# Changes to a nanobody against a winged helix-turn-helix regulator

The target was a winged helix-turn-helix transcriptional regulator from Bacillota, or possibly one domain of it.

Target sequence: MSGDEAGVNNGDDIRDDSDTDIEANSKKILNAISAEPKATQKRLAEATGLSTRTISREIKNLRDSGIICRIGSDRSGFWKINNCKG

Starting nanobody, numbered sequentially along the chain: QVQLQESGGGLVQPGGSLRLSCAASGRTSPYYRMGWFRQAPGKGREFVASISPSRGTTDYTDSVKGRFTISRDNAKNTMYLQMNNLKPEDTATYYCARGILGFFGDNLRYINHWGQGTQVTVSS

Co-folded model of the target and the binder:
């Protein structure tokens, strides 16, 4: 239970703008997806300027939240924003 | 599945006040922002106010700044809109909404859940 982020800047005391970081990243990623729905995560990192680690984390969270989904295969599919029916 | 239930609407005289509530149930996520939209007859839904999930950062459309205050009670998973100095132009159906942090209010495509709405009527 405890100890999951015991380090400095773990988001519970000095990250005064944590929602702002999430807002900025989501905006960049969703804009890039809108422009290039077939983009891979690597292409999204290039288009947004975000690290591949950040892209992977943000995409997972957006997908788990139901905000985006991948339609079709990983290679030839595309991203859809909202209205994810599977 | 998130469910959003609004309450607190009604009829009020110009200059009056109302407090809207939005009770939310279901899963939460730091990637969602909660807020209010409104729709007057014959018009589209327009952004009113929003509040972020962790820091409580607020945003308001210009026409309500200084008159409306959005707030949140995390223990009750409930969001509030205190509406003061109401004007006839505020007459609308008010919808609680959940959408993507960062795009809330920019484009309705980024809203992934709506409440059923509550009527606010400001009668002169």
């Amino acid at each position: 239970m405890s100890g999951d982020e015991a380090g400095v800047n773990n988001g519970d005391d000095i990250r005064d703008d944590s929602d702002t970081d999430i807002e900025a990243n989501s905006k960049k990623i969703l804009n890039a997806i809108s422009a290039e729905p077939k983009a891979t995560q690597k292409r999204l990192a290039e288009a947004t300027g975000l690290s591949t680690r950040t892209i992977s984390r943000e995409i997972k969270n957006l997908r788990d939240s139901g905000i985006i989904c991948r339609i079709g295969s990983d290679r030839s599919g595309f991203w859809k924003i909202n209205n994810c029916k599977g | 599945q998130v469910q959003l239930q609004e309450s607190g609407g009604g009829l009020v005289q110009p200059g009056g006040s109302l407090r809207l509530s939005c009770a939310a149930s279901g899963r939460t996520s730091p990637y969602y922002r909660m807020g209010w939209f409104r729709q007057a007859p014959g018009k589209g839904r327009e952004f009113v106010a929003s509040i972020s999930p962790s820091r409580g950062t607020t945003d308001y459309t210009d026409s309500v700044k200084g008159r409306f205050t959005i707030s949140r009670d995390n223990a009750k998973n409930t969001m509030y809109l205190q509406m003061n100095n109401l004007k006839p132009e505020d007459t609308a159906t008010y919808y609680c909404a959940r959408g993507i942090l960062g795009f809330f209010g920019d484009n309705l495509r980024y809203i992934n859940h709506w409440g059923q709405g509550t009527q606010v009527t400001v009668s002169s």

All structures and binding effects here came from a prediction model, so they are plausible guesses and not measurements.

Round 1. Y32->H in CDR1 and F103->L in CDR3 were together predicted to bind worse than the starting design, which remained the incumbent. Y32 had packed against the target's S65 and I67 and hydrogen-bonded to the S65 backbone, while F103 lay on the target's helical K27, L30 and N31. Both replacements were smaller and may have covered less surface, but the model could not place the variant reliably.

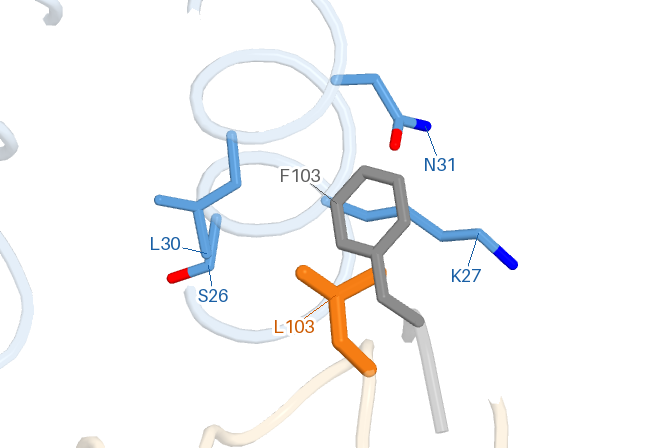
F103->L near target K27, L30 and N31, with the old side chain gray, the new one orange and target residues blue. Each close-up shows one of several predicted models, with close polar atoms joined by dashes; the text counts only contacts that most of the models share.

Round 2. With R55->N in CDR2 and F103->Y, predicted affinity decreased sharply, and the pair was dropped. R55 had lain along the target's acidic D16, D17 and D19. Asparagine gave up the positive charge that suits such a stretch, and tyrosine added a hydroxyl to a ring that had touched the target's nonpolar L30. Either could have been costly, and no dependable pose emerged to distinguish them.

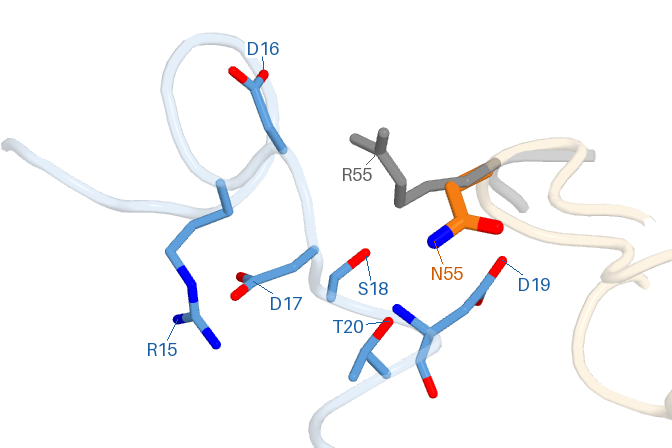
R55->N near target D16, D17 and D19, with the variant laid onto the earlier design's pose.

Round 3. G102->A in CDR3 was predicted to be advantageous and became the incumbent. The glycine backbone had hydrogen-bonded to the target's K27; alanine instead packed against S26 and K27, and the nanobody's N112 gained a hydrogen bond to the target's N82. The added methyl probably filled a little space against the helix. Because alanine restricts the backbone more than glycine does, it may also have steadied the loop.

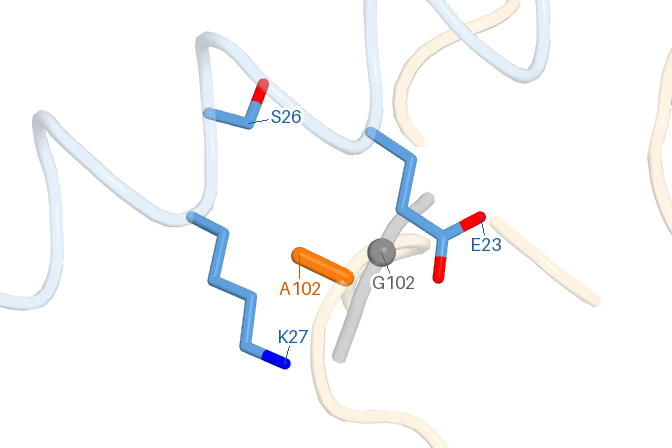
G102->A beside target E23, S26 and K27.

Round 4. L101->F, next door in CDR3, made the nanobody less likely to bind, by the model, and was not kept. Leucine had rested on the target's I22 and E23. The variant's placement was uncertain, but a larger, rigid, wholly nonpolar ring may have fitted poorly at this partly charged spot.

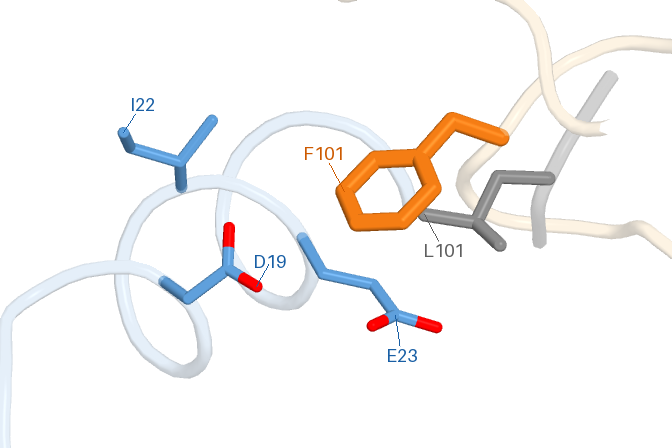
L101->F beside target D19, I22 and E23.

Round 5. S54->Q in CDR2 and L101->N were predicted to be tolerated, with no gain to displace the incumbent. Glutamine lost serine's side-chain hydrogen bond to the target's D19 but kept the backbone one, packed on D19 and reached S18 with a new hydrogen bond. Asparagine still touched the target's E23 but left I22. The changes may each have been neutral, or may have offset one another.

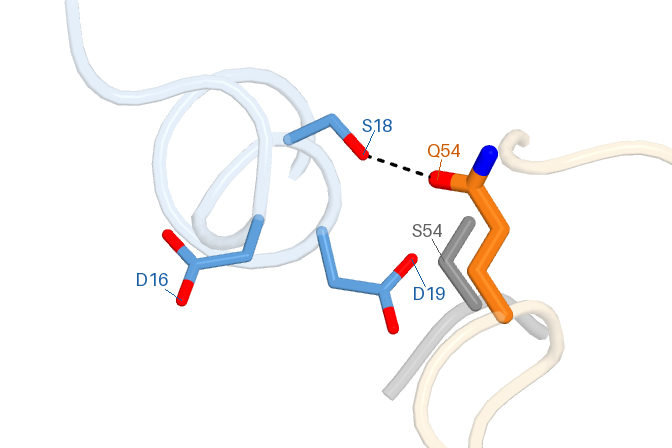
S54->Q beside target D16, S18 and D19.

Round 6. The combination of S54->R and I100->L in CDR3 was predicted to be severely damaging and was discarded. S54 had held the target's D19 by hydrogen bonds, and I100 had packed on I67 in a target loop. Arginine might have been too long despite its attractive charge, and leucine branches differently from isoleucine. Without a trustworthy pose, neither explanation could be checked.

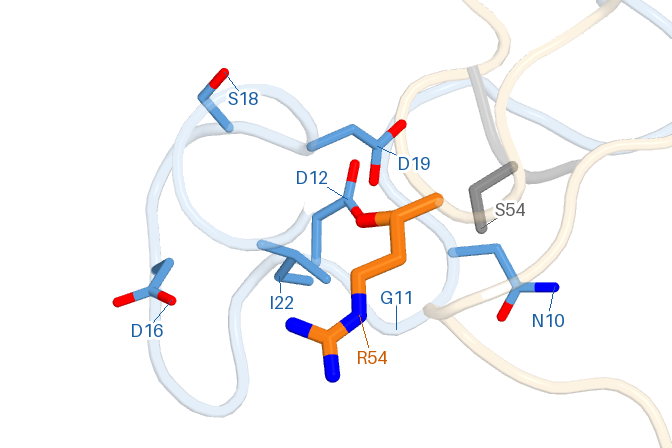
S54->R near target D16, S18, D19 and I22.

Round 7. S52->K and R55->K, both in CDR2, increased predicted affinity greatly, and this design, still carrying A102, became the incumbent. K52 gave up serine's hydrogen bond to the target's D19 but still packed there and formed a salt bridge with E23. K55 kept arginine's packing on the target's D16 and the backbone hydrogen bond to D19, and added a salt bridge with D16. Flexible, positively charged side chains plausibly suited this acidic helix, although the credit belonged to the pair.

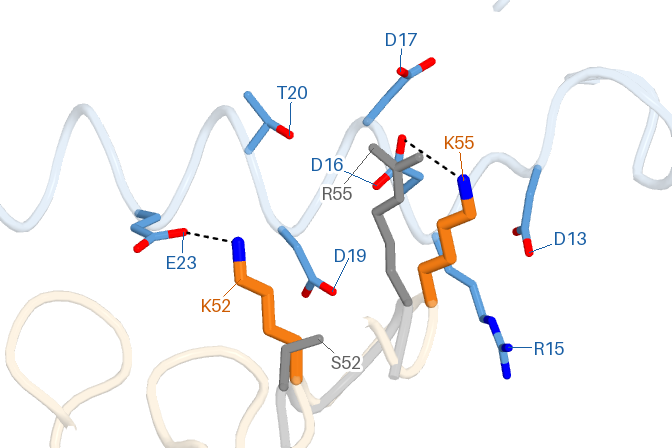
S52->K and R55->K beside target D16, D19 and E23.

Round 8. P53->L in CDR2, combined with F103->L, was predicted to bind much worse, so the incumbent stood. Proline had packed on the target's D19, and F103 on K27, L30 and N31. The model settled on no clear arrangement. Losing proline's rigidity could have loosened the loop carrying both lysines, but F103->L had also been part of the unfavorable pair in round 1.

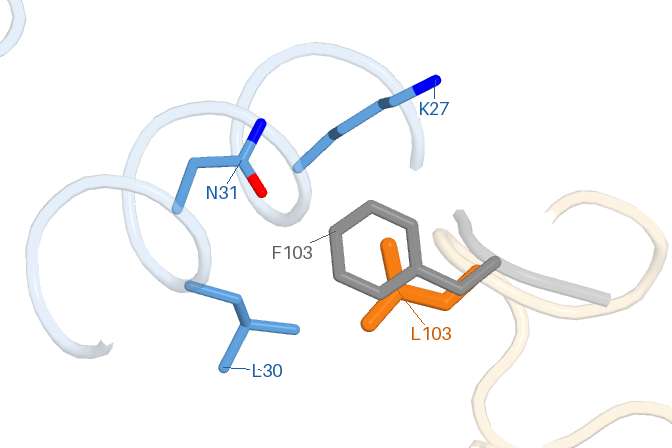
F103->L beside target K27, L30 and N31.

Round 9. Y32->T and Y110->Q in CDR3 left the nanobody far less likely to bind, by the model, and were rejected. Threonine still touched the target's I67 but lost tyrosine's packing and hydrogen bond at S65. Y110 had packed on I81 in a target strand, whereas glutamine only grazed I81 and N82. Removing broad rings probably thinned the interface at both places.

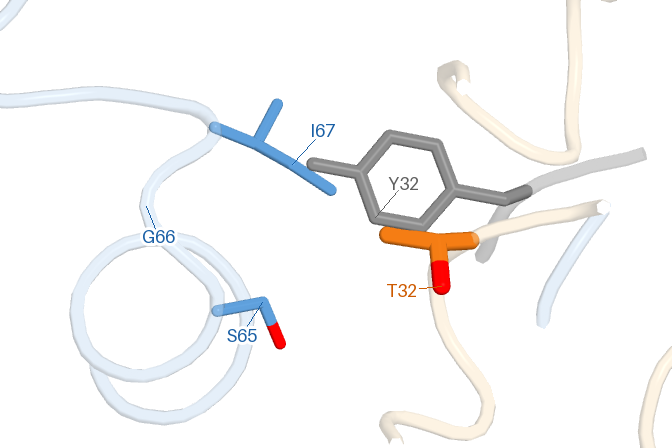
Y32->T beside target S65, G66 and I67.

Round 10. Predicted affinity decreased steeply with Y31->L in CDR1, which was not carried forward. Y31 had spanned target helices, packing on I22, E58, N61 and L62 and hydrogen-bonding to E58 and N61. No reliable pose was found for leucine, which presumably lacked both the reach and the hydroxyl to serve this mixed polar and nonpolar site.

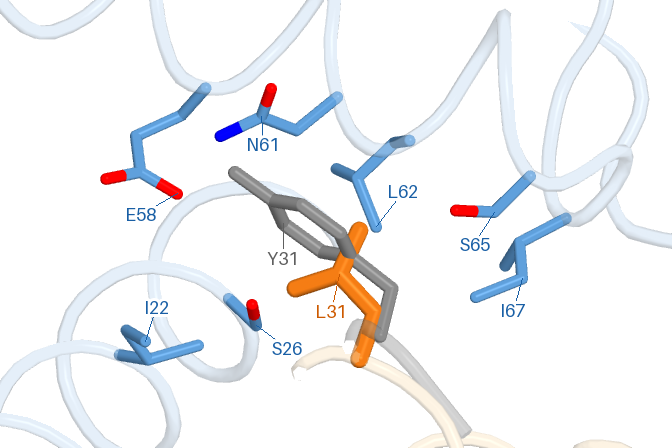
Y31->L among target I22, E58, N61 and L62.

Round 11. Y31->W was predicted to be highly damaging, and the incumbent kept its tyrosine. The model could not seat this variant convincingly either. Tryptophan is aromatic and can donate a hydrogen bond, but it is wider and holds its polar group elsewhere. Together with round 10, this suggested that the site around the target's E58 and N61 favored tyrosine's particular shape and hydroxyl.

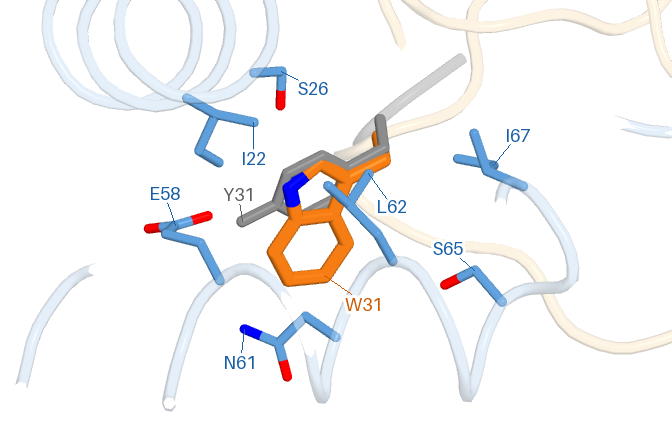
Y31->W among target I22, E58, N61 and L62.

Round 12. Pairing Y31->W with Y32->R gave a design predicted to bind far worse, and it was set aside. The changes removed the tyrosines that had held the target's E58, N61, S65 and I67, and the resulting pose was unresolved. Since W31 alone had been so costly, little could be learned about arginine at 32.

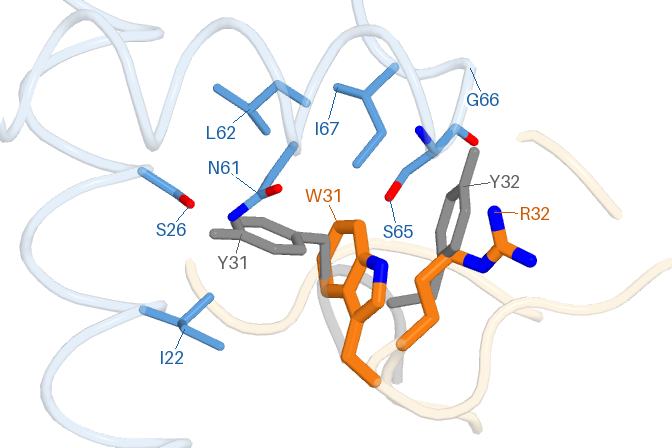
Y31->W and Y32->R near target I22, N61, S65 and I67, with the variant laid onto the earlier design's pose.

Round 13. K55->R with L101->F lowered predicted affinity substantially, leaving the incumbent in place. K55 had formed a salt bridge with the target's D16, and L101 had packed on I22 and E23; the variant's contacts could not be trusted. F101 alone had cost less in round 4, hinting that lysine suited position 55 better than arginine, though that round had used an earlier incumbent.

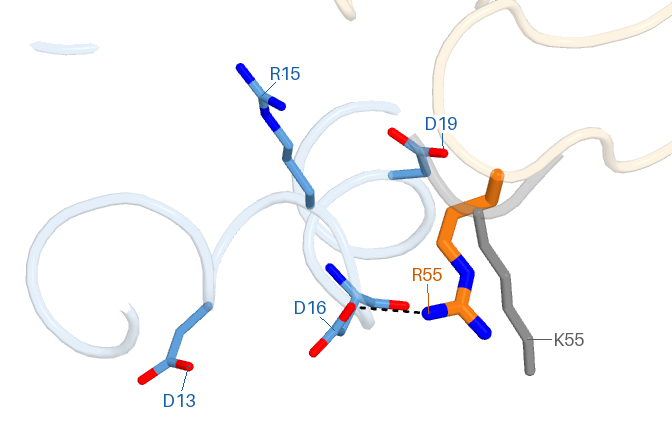
K55->R near target D13, R15, D16 and D19.

Round 14. L101->I was predicted to be tolerated, leaving binding about level, and was not adopted. Isoleucine kept leucine's contact with the target's E23 and traded I22 for D19. A side chain of equal size could apparently shift along this helix at little cost.

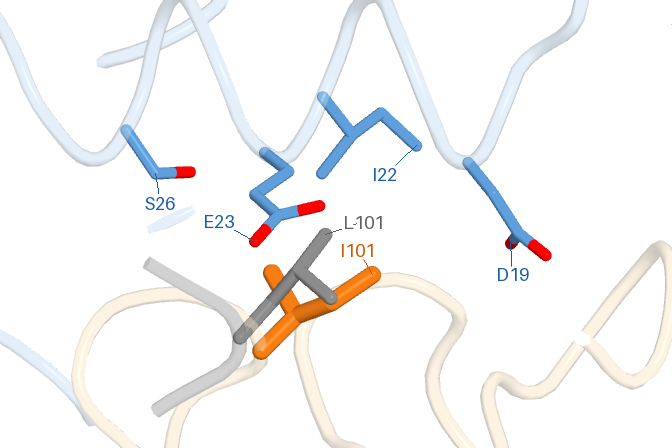
L101->I beside target D19, I22 and E23.

Round 15. Y32->W and K52->R were predicted to bind worse than the incumbent, which was retained. Tryptophan kept the I67 contact and the hydrogen bond to the target's S65 backbone but no longer packed on S65, while the nanobody's Y31 gained contact with I67. Arginine reproduced lysine's packing on the target's D19 and its salt bridge with E23. So little changed that the contacts did not clearly explain the loss.

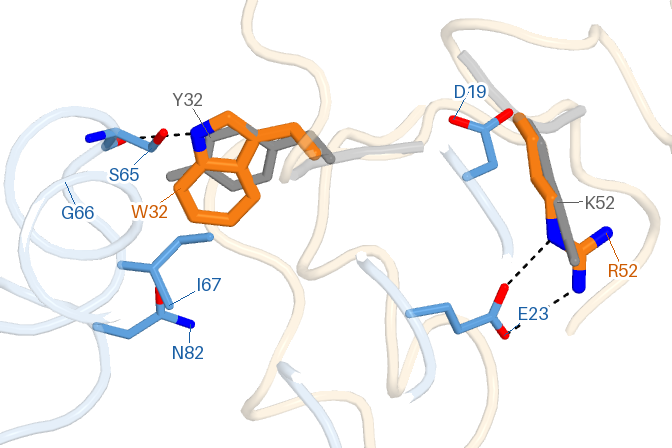
Y32->W and K52->R with target D19, E23, S65 and I67.

Round 16. L101->H left predicted affinity essentially unchanged, and leucine stayed. Histidine preserved the packing on the target's I22 and E23 and added a hydrogen bond to the D19 backbone, while the nanobody's A102 picked up contact with E23. These extra contacts brought no evident gain. A ring was nevertheless acceptable here, perhaps because this one was smaller and more polar than phenylalanine's.

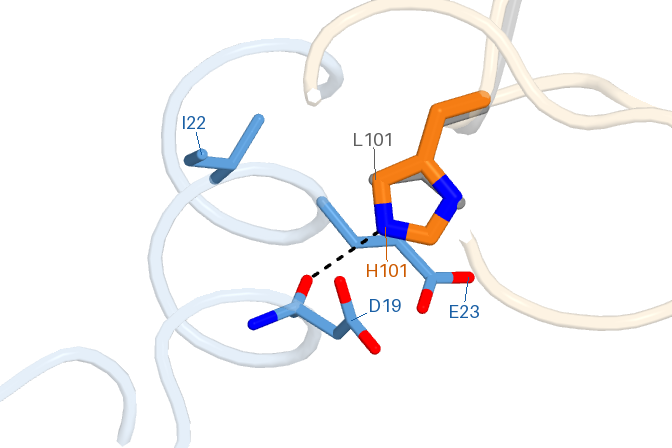
L101->H beside target D19, I22 and E23.

Round 17. With Y110->S, the nanobody was much less likely to bind, by the model, and the change was dropped. Tyrosine's packing on the target's I81 disappeared, and serine merely brushed N82. This single change suggested that covering the nonpolar I81 mattered, and that Y110->Q could have accounted for much of the loss in round 9.

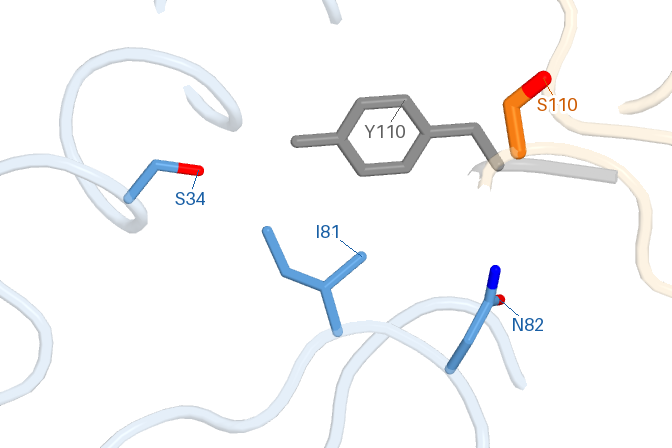
Y110->S near target I81 and N82.

The best design overall was the incumbent from round 7, carrying S52->K, R55->K and G102->A. It was predicted to bind far better than the starting nanobody, with moderate confidence in the modelled interface.

Final sequence: QVQLQESGGGLVQPGGSLRLSCAASGRTSPYYRMGWFRQAPGKGREFVASIKPSKGTTDYTDSVKGRFTISRDNAKNTMYLQMNNLKPEDTATYYCARGILAFFGDNLRYINHWGQGTQVTVSS

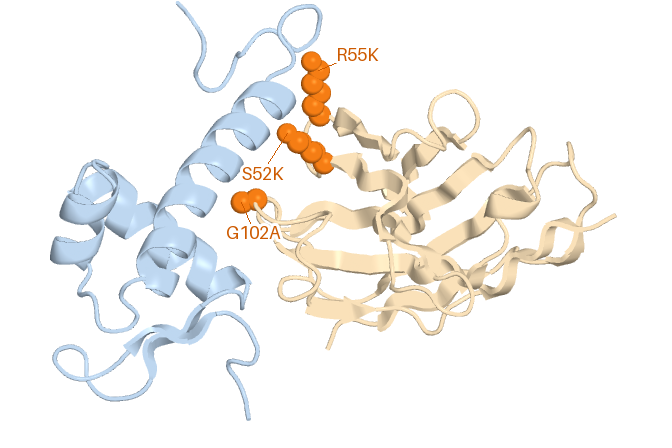
The whole final complex, with the target pale blue, the nanobody pale orange and side chains that differ from the start as orange spheres.

Against this target, the predictions favored positive charge facing the acidic helix: nanobody K52 and K55, introduced together, paired with target E23 and D16, with R33 also meeting E23 and with P53 and S54 against D19. They favored tyrosine at 31, for packing on target I22 and L62 and hydrogen bonds to E58 and N61, and a large side chain such as tyrosine at 110, over target I81. At 102, alanine was preferred to glycine beside target K27.

Nanobody position 101 was more forgiving, accepting isoleucine, histidine and, in a pair, asparagine. Y32 on target S65 and I67, I100 on L30 and I67, and F103 on K27, L30 and N31 also looked worth keeping, although they were only ever changed in pairs. The predictions argued most directly against leucine or tryptophan at 31, phenylalanine at 101 and serine at 110, and more tentatively against replacing either lysine with arginine.